Scientist: The target is small ribosomal subunit protein uS15 from Thermosynechococcus vestitus.

Target sequence: MALQHDVKQEIINTYQIHGTDTGSTDVQVAILTERIKQLSEHLKVNKKDHASRRGLLKIIGRRKRLLAYLYRHDPQRYQQLIERLGIRG

Starting minibinder: PPELSVEEYVQRLAEIARTAESEEEARARGEALLREILSLFPAEDLIDAIILIFLNPYPTEEEVKEYETQVMFFELFEELLEEAAQ

Colleague: All structures and outcomes here are computed predictions, with nothing measured in a lab.

Scientist: In the binder's third helix, Asp48 forms a salt bridge with target Arg53, and Ile51 rests on target Leu56, Leu57 and Ile60. Would Asp48→Thr with Ile51→Phe make the binder better?

Colleague: Probably not; it looks far worse, with no reliable bound structure predicted. Threonine gives up the charge pairing, and phenylalanine may crowd the hydrophobic patch, but either swap could be responsible. The starting design remains our template, the best so far.

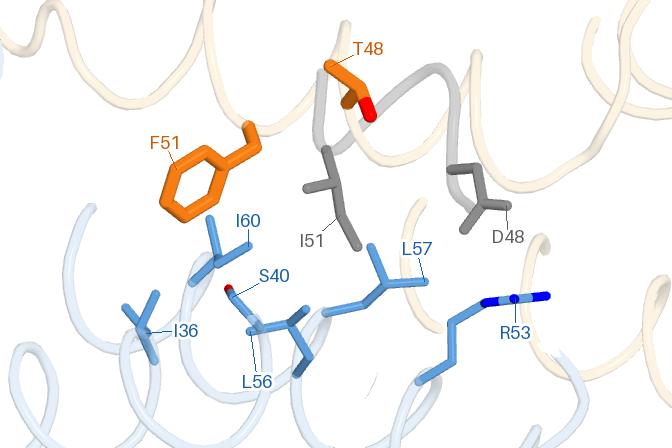
Ile51→Phe and Asp48→Thr near target Arg53, Leu56, Leu57 and Ile60, with old side chains gray, new ones orange and target residues blue. The close-ups each come from a single predicted structure, whose polar contacts are dashed; the text follows the consensus of the predictions, so the two can differ.

Scientist: Is Ile51→Val alone, on that same patch, an improvement or a regression?

Colleague: A large predicted regression, again without a trustworthy pose. Valine is only one carbon smaller, which suggests that the patch needs isoleucine's full reach.

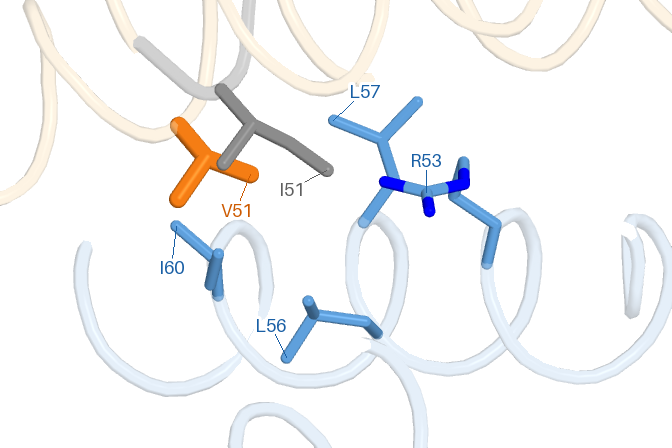
Ile51→Val beside target Arg53, Leu56, Leu57 and Ile60.

Scientist: In the binder's fourth helix, Glu75 lies against target Arg65, and Leu81 against target Arg54. Does binding survive Glu75→Gln with Leu81→Ser?

Colleague: No, it is predicted to weaken sharply, and the placement becomes uncertain. Losing a negative charge beside one arginine could hurt, as could losing nonpolar cover for the other.

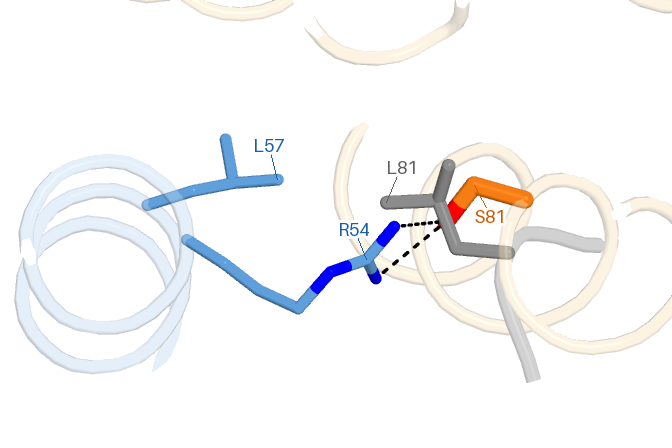
Leu81→Ser near target Arg54 and Leu57.

Scientist: In the same helix, Glu61 grazes target Tyr71, while Val71 sits against target Lys64 and Arg65. How do Glu61→Leu and Val71→Gln affect the favourability of binding?

Colleague: It goes down in the prediction. Leu61 meets target Tyr71 and Tyr78, hydrogen bonding to the former through its backbone. Gln71 touches target Gly61 and Arg65 but leaves Lys64, which also loses its bond to the binder's Asn56 backbone. Perhaps compact valine fits better there, though the swaps are not separated.

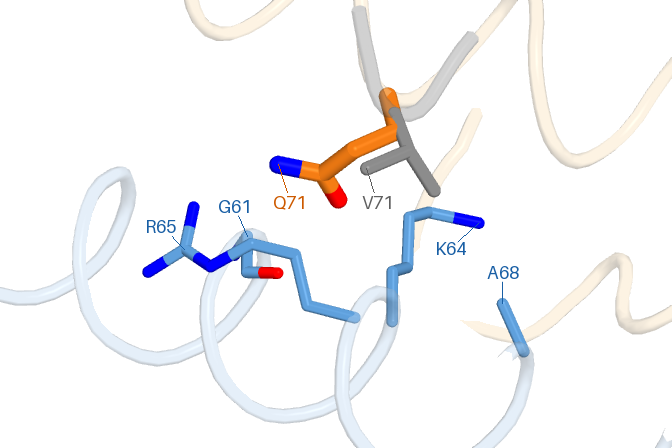
Val71→Gln among target Gly61, Lys64, Arg65 and Ala68.

Scientist: The binder's third-helix Ile47 contacts target Arg53, Arg54 and Leu57. Tyr58, in the following loop, contacts target Tyr78, Ile82, Ile87 and Arg88. How do Ile47→Gly and Tyr58→Glu alter the interaction?

Colleague: The predicted interaction is greatly diminished, with no dependable pose. Glycine removes a side chain and can loosen a helix, while glutamate brings charge to a largely nonpolar surface. Either might be enough.

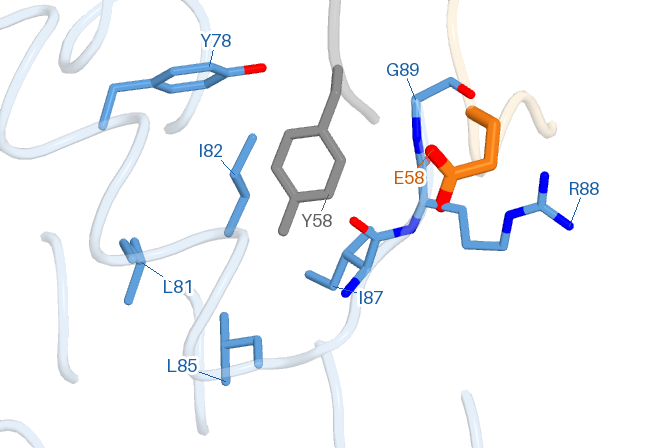
Tyr58→Glu overlaid on the template's pose, near target Tyr78, Ile82, Ile87 and Arg88.

Scientist: Take Ile47 again, along with the loop's Pro57, which touches target Ile87 and Arg88. Would Ile47→Asp with Pro57→Met make the binder better?

Colleague: Probably not; it looks much worse, and no convincing complex emerges. Aspartate may suit the nearby arginines but cannot replace hydrophobic contact with target Leu57. Removing proline may also slacken the loop.

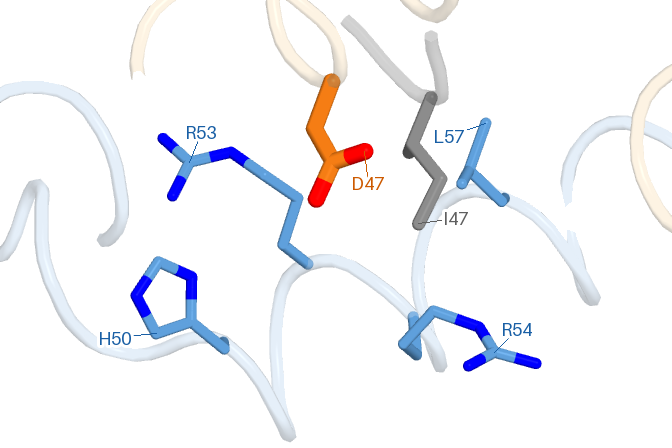
Ile47→Asp near target His50, Arg53, Arg54 and Leu57.

Scientist: The loop's Leu55 only brushes target Ile60 and Arg63. Is Leu55→Ile an improvement or a regression?

Colleague: Neither; it is predicted to perform on par, so the template stays. Ile55 settles against target Ile60, while the binder's Asn56 loses its backbone bond to target Lys64. The small changes may offset each other.

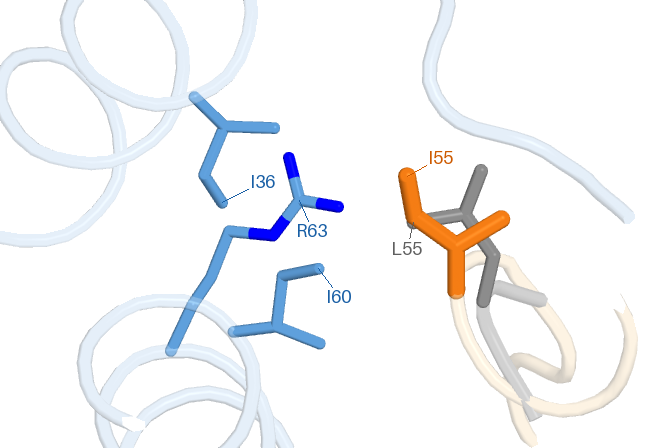
Leu55→Ile near target Ile36, Ile60 and Arg63.

Scientist: Phe74, in the binder's fourth helix, covers target Leu57, Ile60, Gly61 and Lys64. Does binding survive Phe74→Ile?

Colleague: Yes, and it is predicted to improve, making this the new template. Ile74 keeps only Leu57, but binder Ile50 now reaches that leucine too, Leu55 meets target Ile36, and the Pro57 backbone bonds to target Arg63. Binder Tyr58 leaves target Ile82 and Ile87, and the Asn56 bond to target Lys64 goes. Removing the rigid ring may let the binder seat differently.

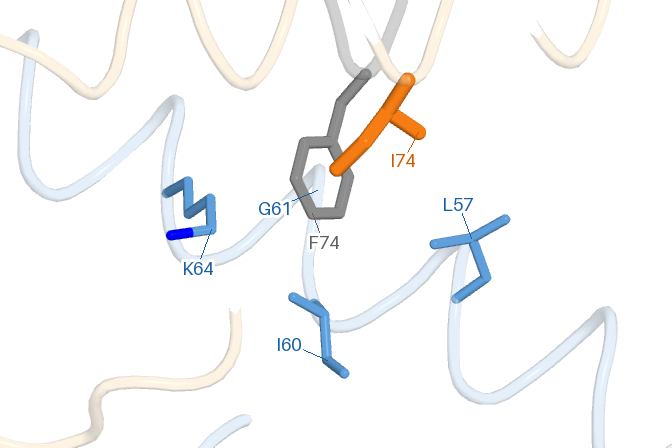
Phe74→Ile facing target Leu57, Ile60, Gly61 and Lys64.

Scientist: Binder Ile47 still touches target Arg53, Arg54 and Leu57, and Ile51 touches target Leu56 and Ile60. What do Ile47→Asp and Ile51→Glu do to the favourability of binding?

Colleague: It goes down steeply in the model, and the binder shifts. Asp47 forms a salt bridge with target Arg53, but Asp48 loses its own, and Glu51 merely skims target Ser40 and Lys44. Charge seems a poor substitute for hydrophobic packing here, even with basic residues nearby.

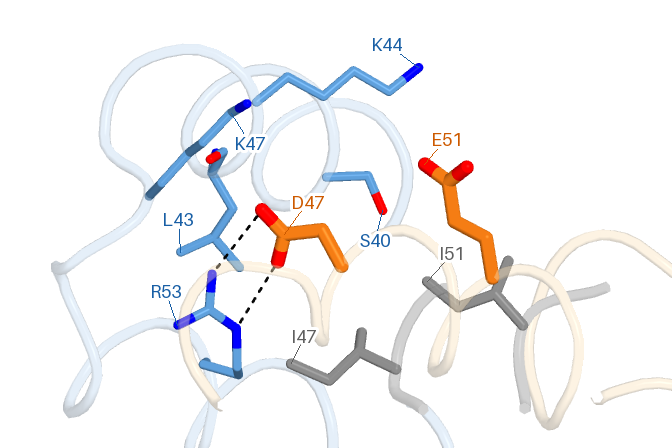
Ile47→Asp and Ile51→Glu near target Ser40, Lys44 and Arg53, with the template overlaid on the candidate's pose.

Scientist: Binder Glu61 now lies against target Tyr71 and hydrogen bonds to target Gln79, while Ile74 touches target Leu57. How do Glu61→Lys and Ile74→Val alter the interaction?

Colleague: It is diminished in the prediction. Lys61 makes a backbone bond to Tyr71 but loses Gln79, and Val74 still touches Leu57. The binder's loop also lets go of target Ile36 and Arg63. Positive charge near a basic target could be the cause, or the shorter side chain at 74.

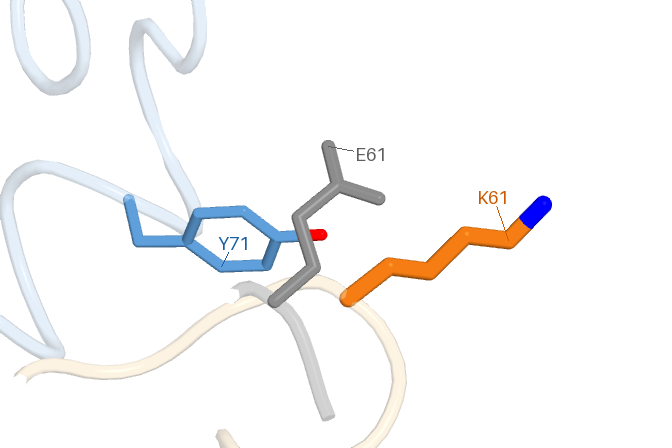
Glu61→Lys beside target Tyr71, with the template overlaid on the candidate's pose.

Scientist: Glu78, in the binder's fourth helix, hardly reaches target Lys58. Would Glu78→Tyr make the binder better?

Colleague: Probably not; it looks worse. The tyrosine lies against target Arg54, Leu57 and Lys58 and hydrogen bonds to the Arg54 backbone. However, binder Leu55 leaves target Ile36 and Ile60, and Pro57 loses its bond to target Arg63. The local gain may come at the loop's expense.

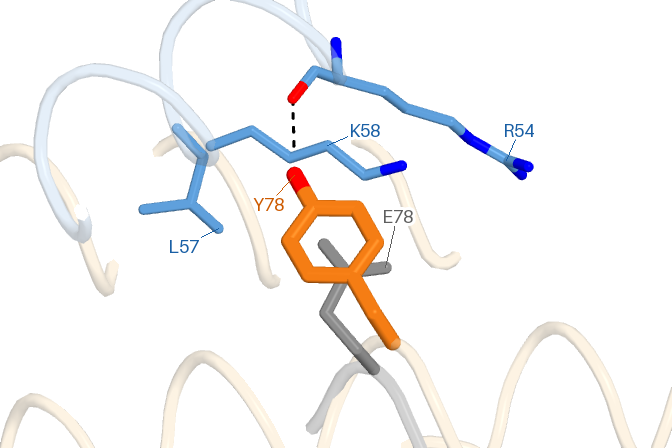
Glu78→Tyr beside target Arg54, Leu57 and Lys58.

Scientist: The binder's third-helix Ile50 rests on target Leu57. Is Ile50→Phe an improvement or a regression?

Colleague: A predicted improvement, and it becomes the template. Phe50 touches the same leucine, while binder Asp48 packs less against target Arg53 but keeps the salt bridge. The ring may cover the leucine better, though the contacts alone do not explain the gain.

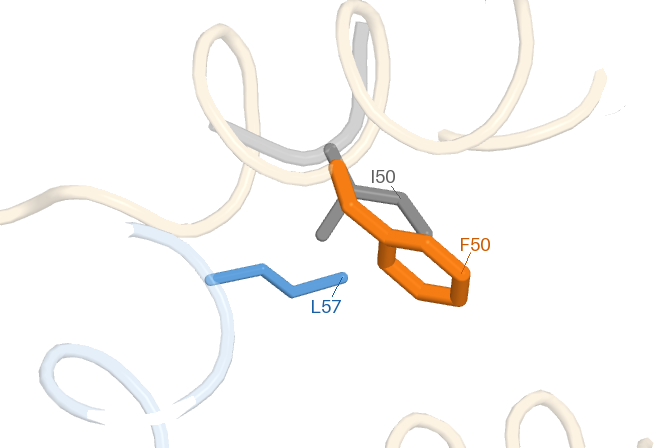
Ile50→Phe beside target Leu57.

Scientist: Binder Asp48 has that salt bridge, and Leu55 touches target Ile36 and Ile60. Does binding survive Asp48→Gln with Leu55→Trp?

Colleague: Yes, and the prediction improves, so both swaps enter the template. Gln48 lies along Arg53, and Trp55 spans Ile36, Ile60 and target Arg63. Binder Glu44 gains a hydrogen bond to target His50, and the Asn56 backbone gains one to Arg63. Tryptophan's broad ring plausibly suits that surface, but neither swap can be credited alone. The salt bridge appears dispensable in this setting.

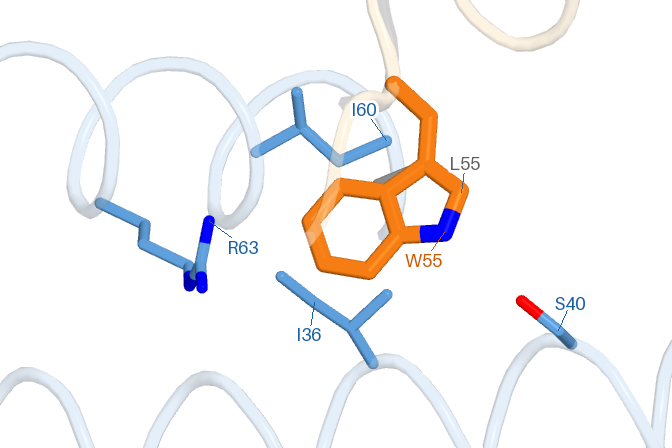
Leu55→Trp near target Ile36, Ser40, Ile60 and Arg63.

Scientist: Binder Ile74 touches just target Leu57. How does Ile74→Met affect the favourability of binding?

Colleague: It is essentially unaffected in the model, so Ile74 stays. Methionine also reaches target Ile60, Gly61 and Lys64, and binder Glu78 gains a salt bridge with target Arg54. Phenylalanine covered the same stretch as methionine, so that extra reach seems to bring no benefit by itself.

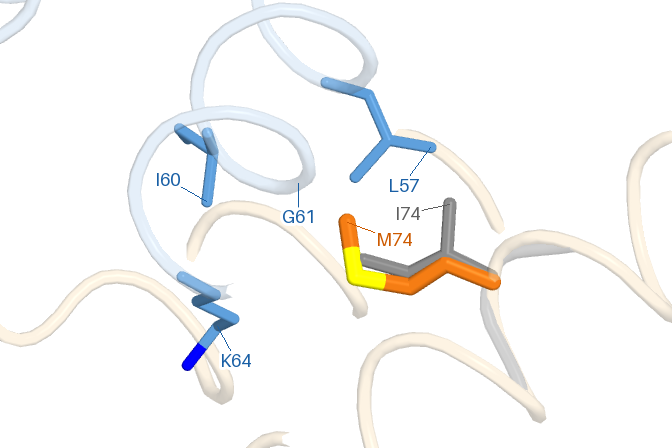
Ile74→Met facing target Leu57, Ile60, Gly61 and Lys64.

Scientist: The loop's Asn56 bonds through its backbone to target Arg63, and fourth-helix Tyr67 lies on target Lys64 and Leu67. How do Asn56→His and Tyr67→Glu alter the interaction?

Colleague: It is predicted to be much diminished. His56 loses the bond and only grazes Lys64. Glu67 forms a salt bridge with that lysine but leaves Leu67, and binder Pro59 leaves target Ile82. The new charge pair probably cannot repay the lost aromatic packing, a disturbed loop, or both.

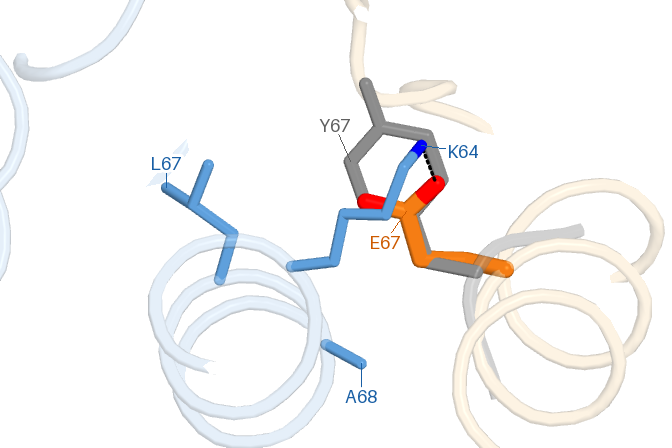
Tyr67→Glu near target Lys64, Leu67 and Ala68.

Scientist: Binder Trp55 spans target Ile36, Ile60 and Arg63, while Tyr58 now touches target Leu85 and Gly86. Would Trp55→Ile with Tyr58→Gln make the binder better?

Colleague: Probably not; it looks far worse, and the pose moves. Ile55 ends up against target Leu67, Ile82 and Ile87, with a backbone bond to Gly89. Gln58 scarcely meets target Gln79, and binder Glu44 leaves target His50. Isoleucine at 55 was tolerated in an earlier template, so losing Tyr58, or both rings together, may matter more.

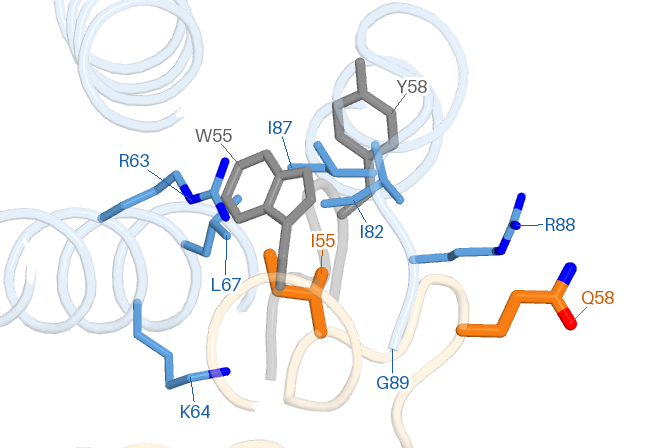
Trp55→Ile and Tyr58→Gln near target Leu67, Ile82, Ile87 and Gly89, with the template overlaid on the candidate's pose.

Scientist: Binder Phe50 sits on target Leu57. Is Phe50→Asp an improvement or a regression?

Colleague: A severe predicted regression, with no credible docking. Burying a charge against leucine is costly, and the position appears to need a hydrophobic side chain, as both isoleucine and phenylalanine provide.

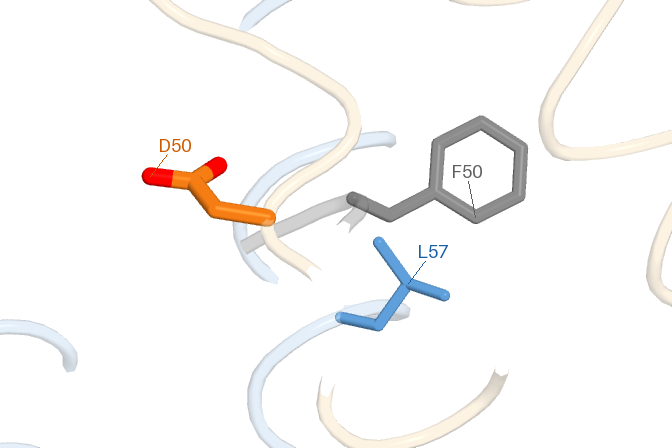
Phe50→Asp overlaid on the template's pose, beside target Leu57.

Scientist: The backbone of binder Pro57 bonds to target Arg63. Does binding survive Pro57→Arg?

Colleague: No, it is predicted to weaken greatly. Arg57 loses that bond and just brushes target Lys64. Binder Trp55 slips off Arg63, and Phe54 stops packing against Lys64. Proline probably holds the loop in shape, and arginine may also be repelled by these basic residues.

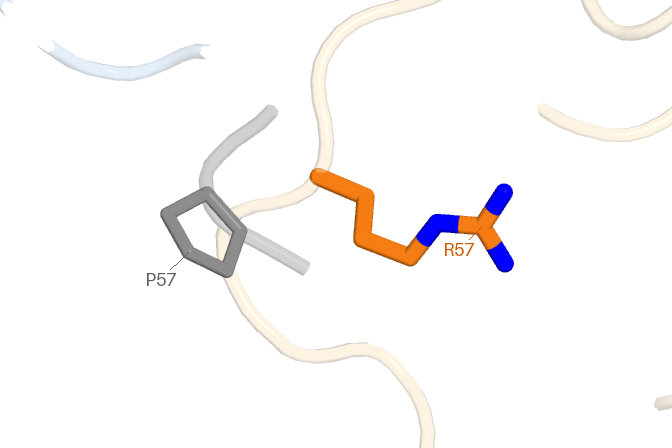
Pro57→Arg, with the template overlaid on the candidate's pose and no target residue near enough to draw.

Scientist: Which design comes out best overall?

Colleague: The template carrying Phe74→Ile, Ile50→Phe, Asp48→Gln and Leu55→Trp. It is predicted to bind far better than the start, with a confidently modelled interface.

Final sequence: PPELSVEEYVQRLAEIARTAESEEEARARGEALLREILSLFPAEDLIQAFILIFWNPYPTEEEVKEYETQVMFIELFEELLEEAAQ

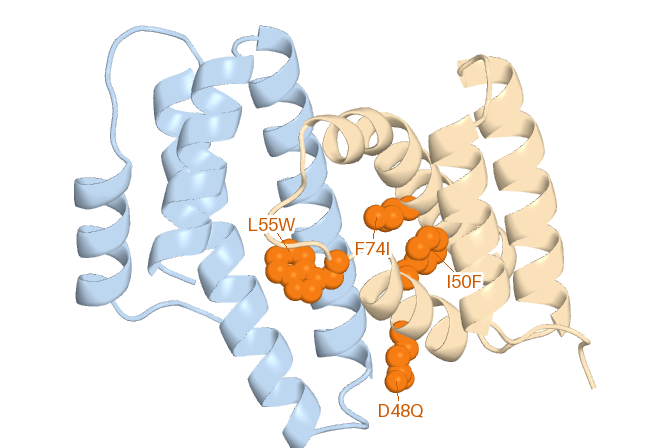
The whole final complex, with the target pale blue, the binder pale orange and side chains that differ from the start as orange spheres.

Scientist: What does this target want from a binder?

Colleague: The predictions favor hydrophobic cover for target Leu56, Leu57 and Ile60, supplied by binder Ile47, Phe50, Ile51, Ile74 and Phe77. Position 51 looks exacting, since even valine fares badly. Position 50 prefers phenylalanine to isoleucine, while 74 accepts isoleucine or methionine.

In the binder's loop, they favor keeping Pro57 and Tyr58, with backbone bonds from Asn56 and Pro57 to target Arg63. Trp55 is favored together with Gln48. Along the fourth helix, the best model has Tyr67 and Val71 against target Lys64, and Glu68 and Glu75 paired with target Arg72 and Arg65, although none of those residues is tested alone.

The predictions argue against shrinking or charging the hydrophobic cluster, replacing the loop's proline, or trading packing for a salt bridge just because the target is basic. Added contacts, as with tyrosine at binder position 78, can be a poor bargain when the loop loses its hold.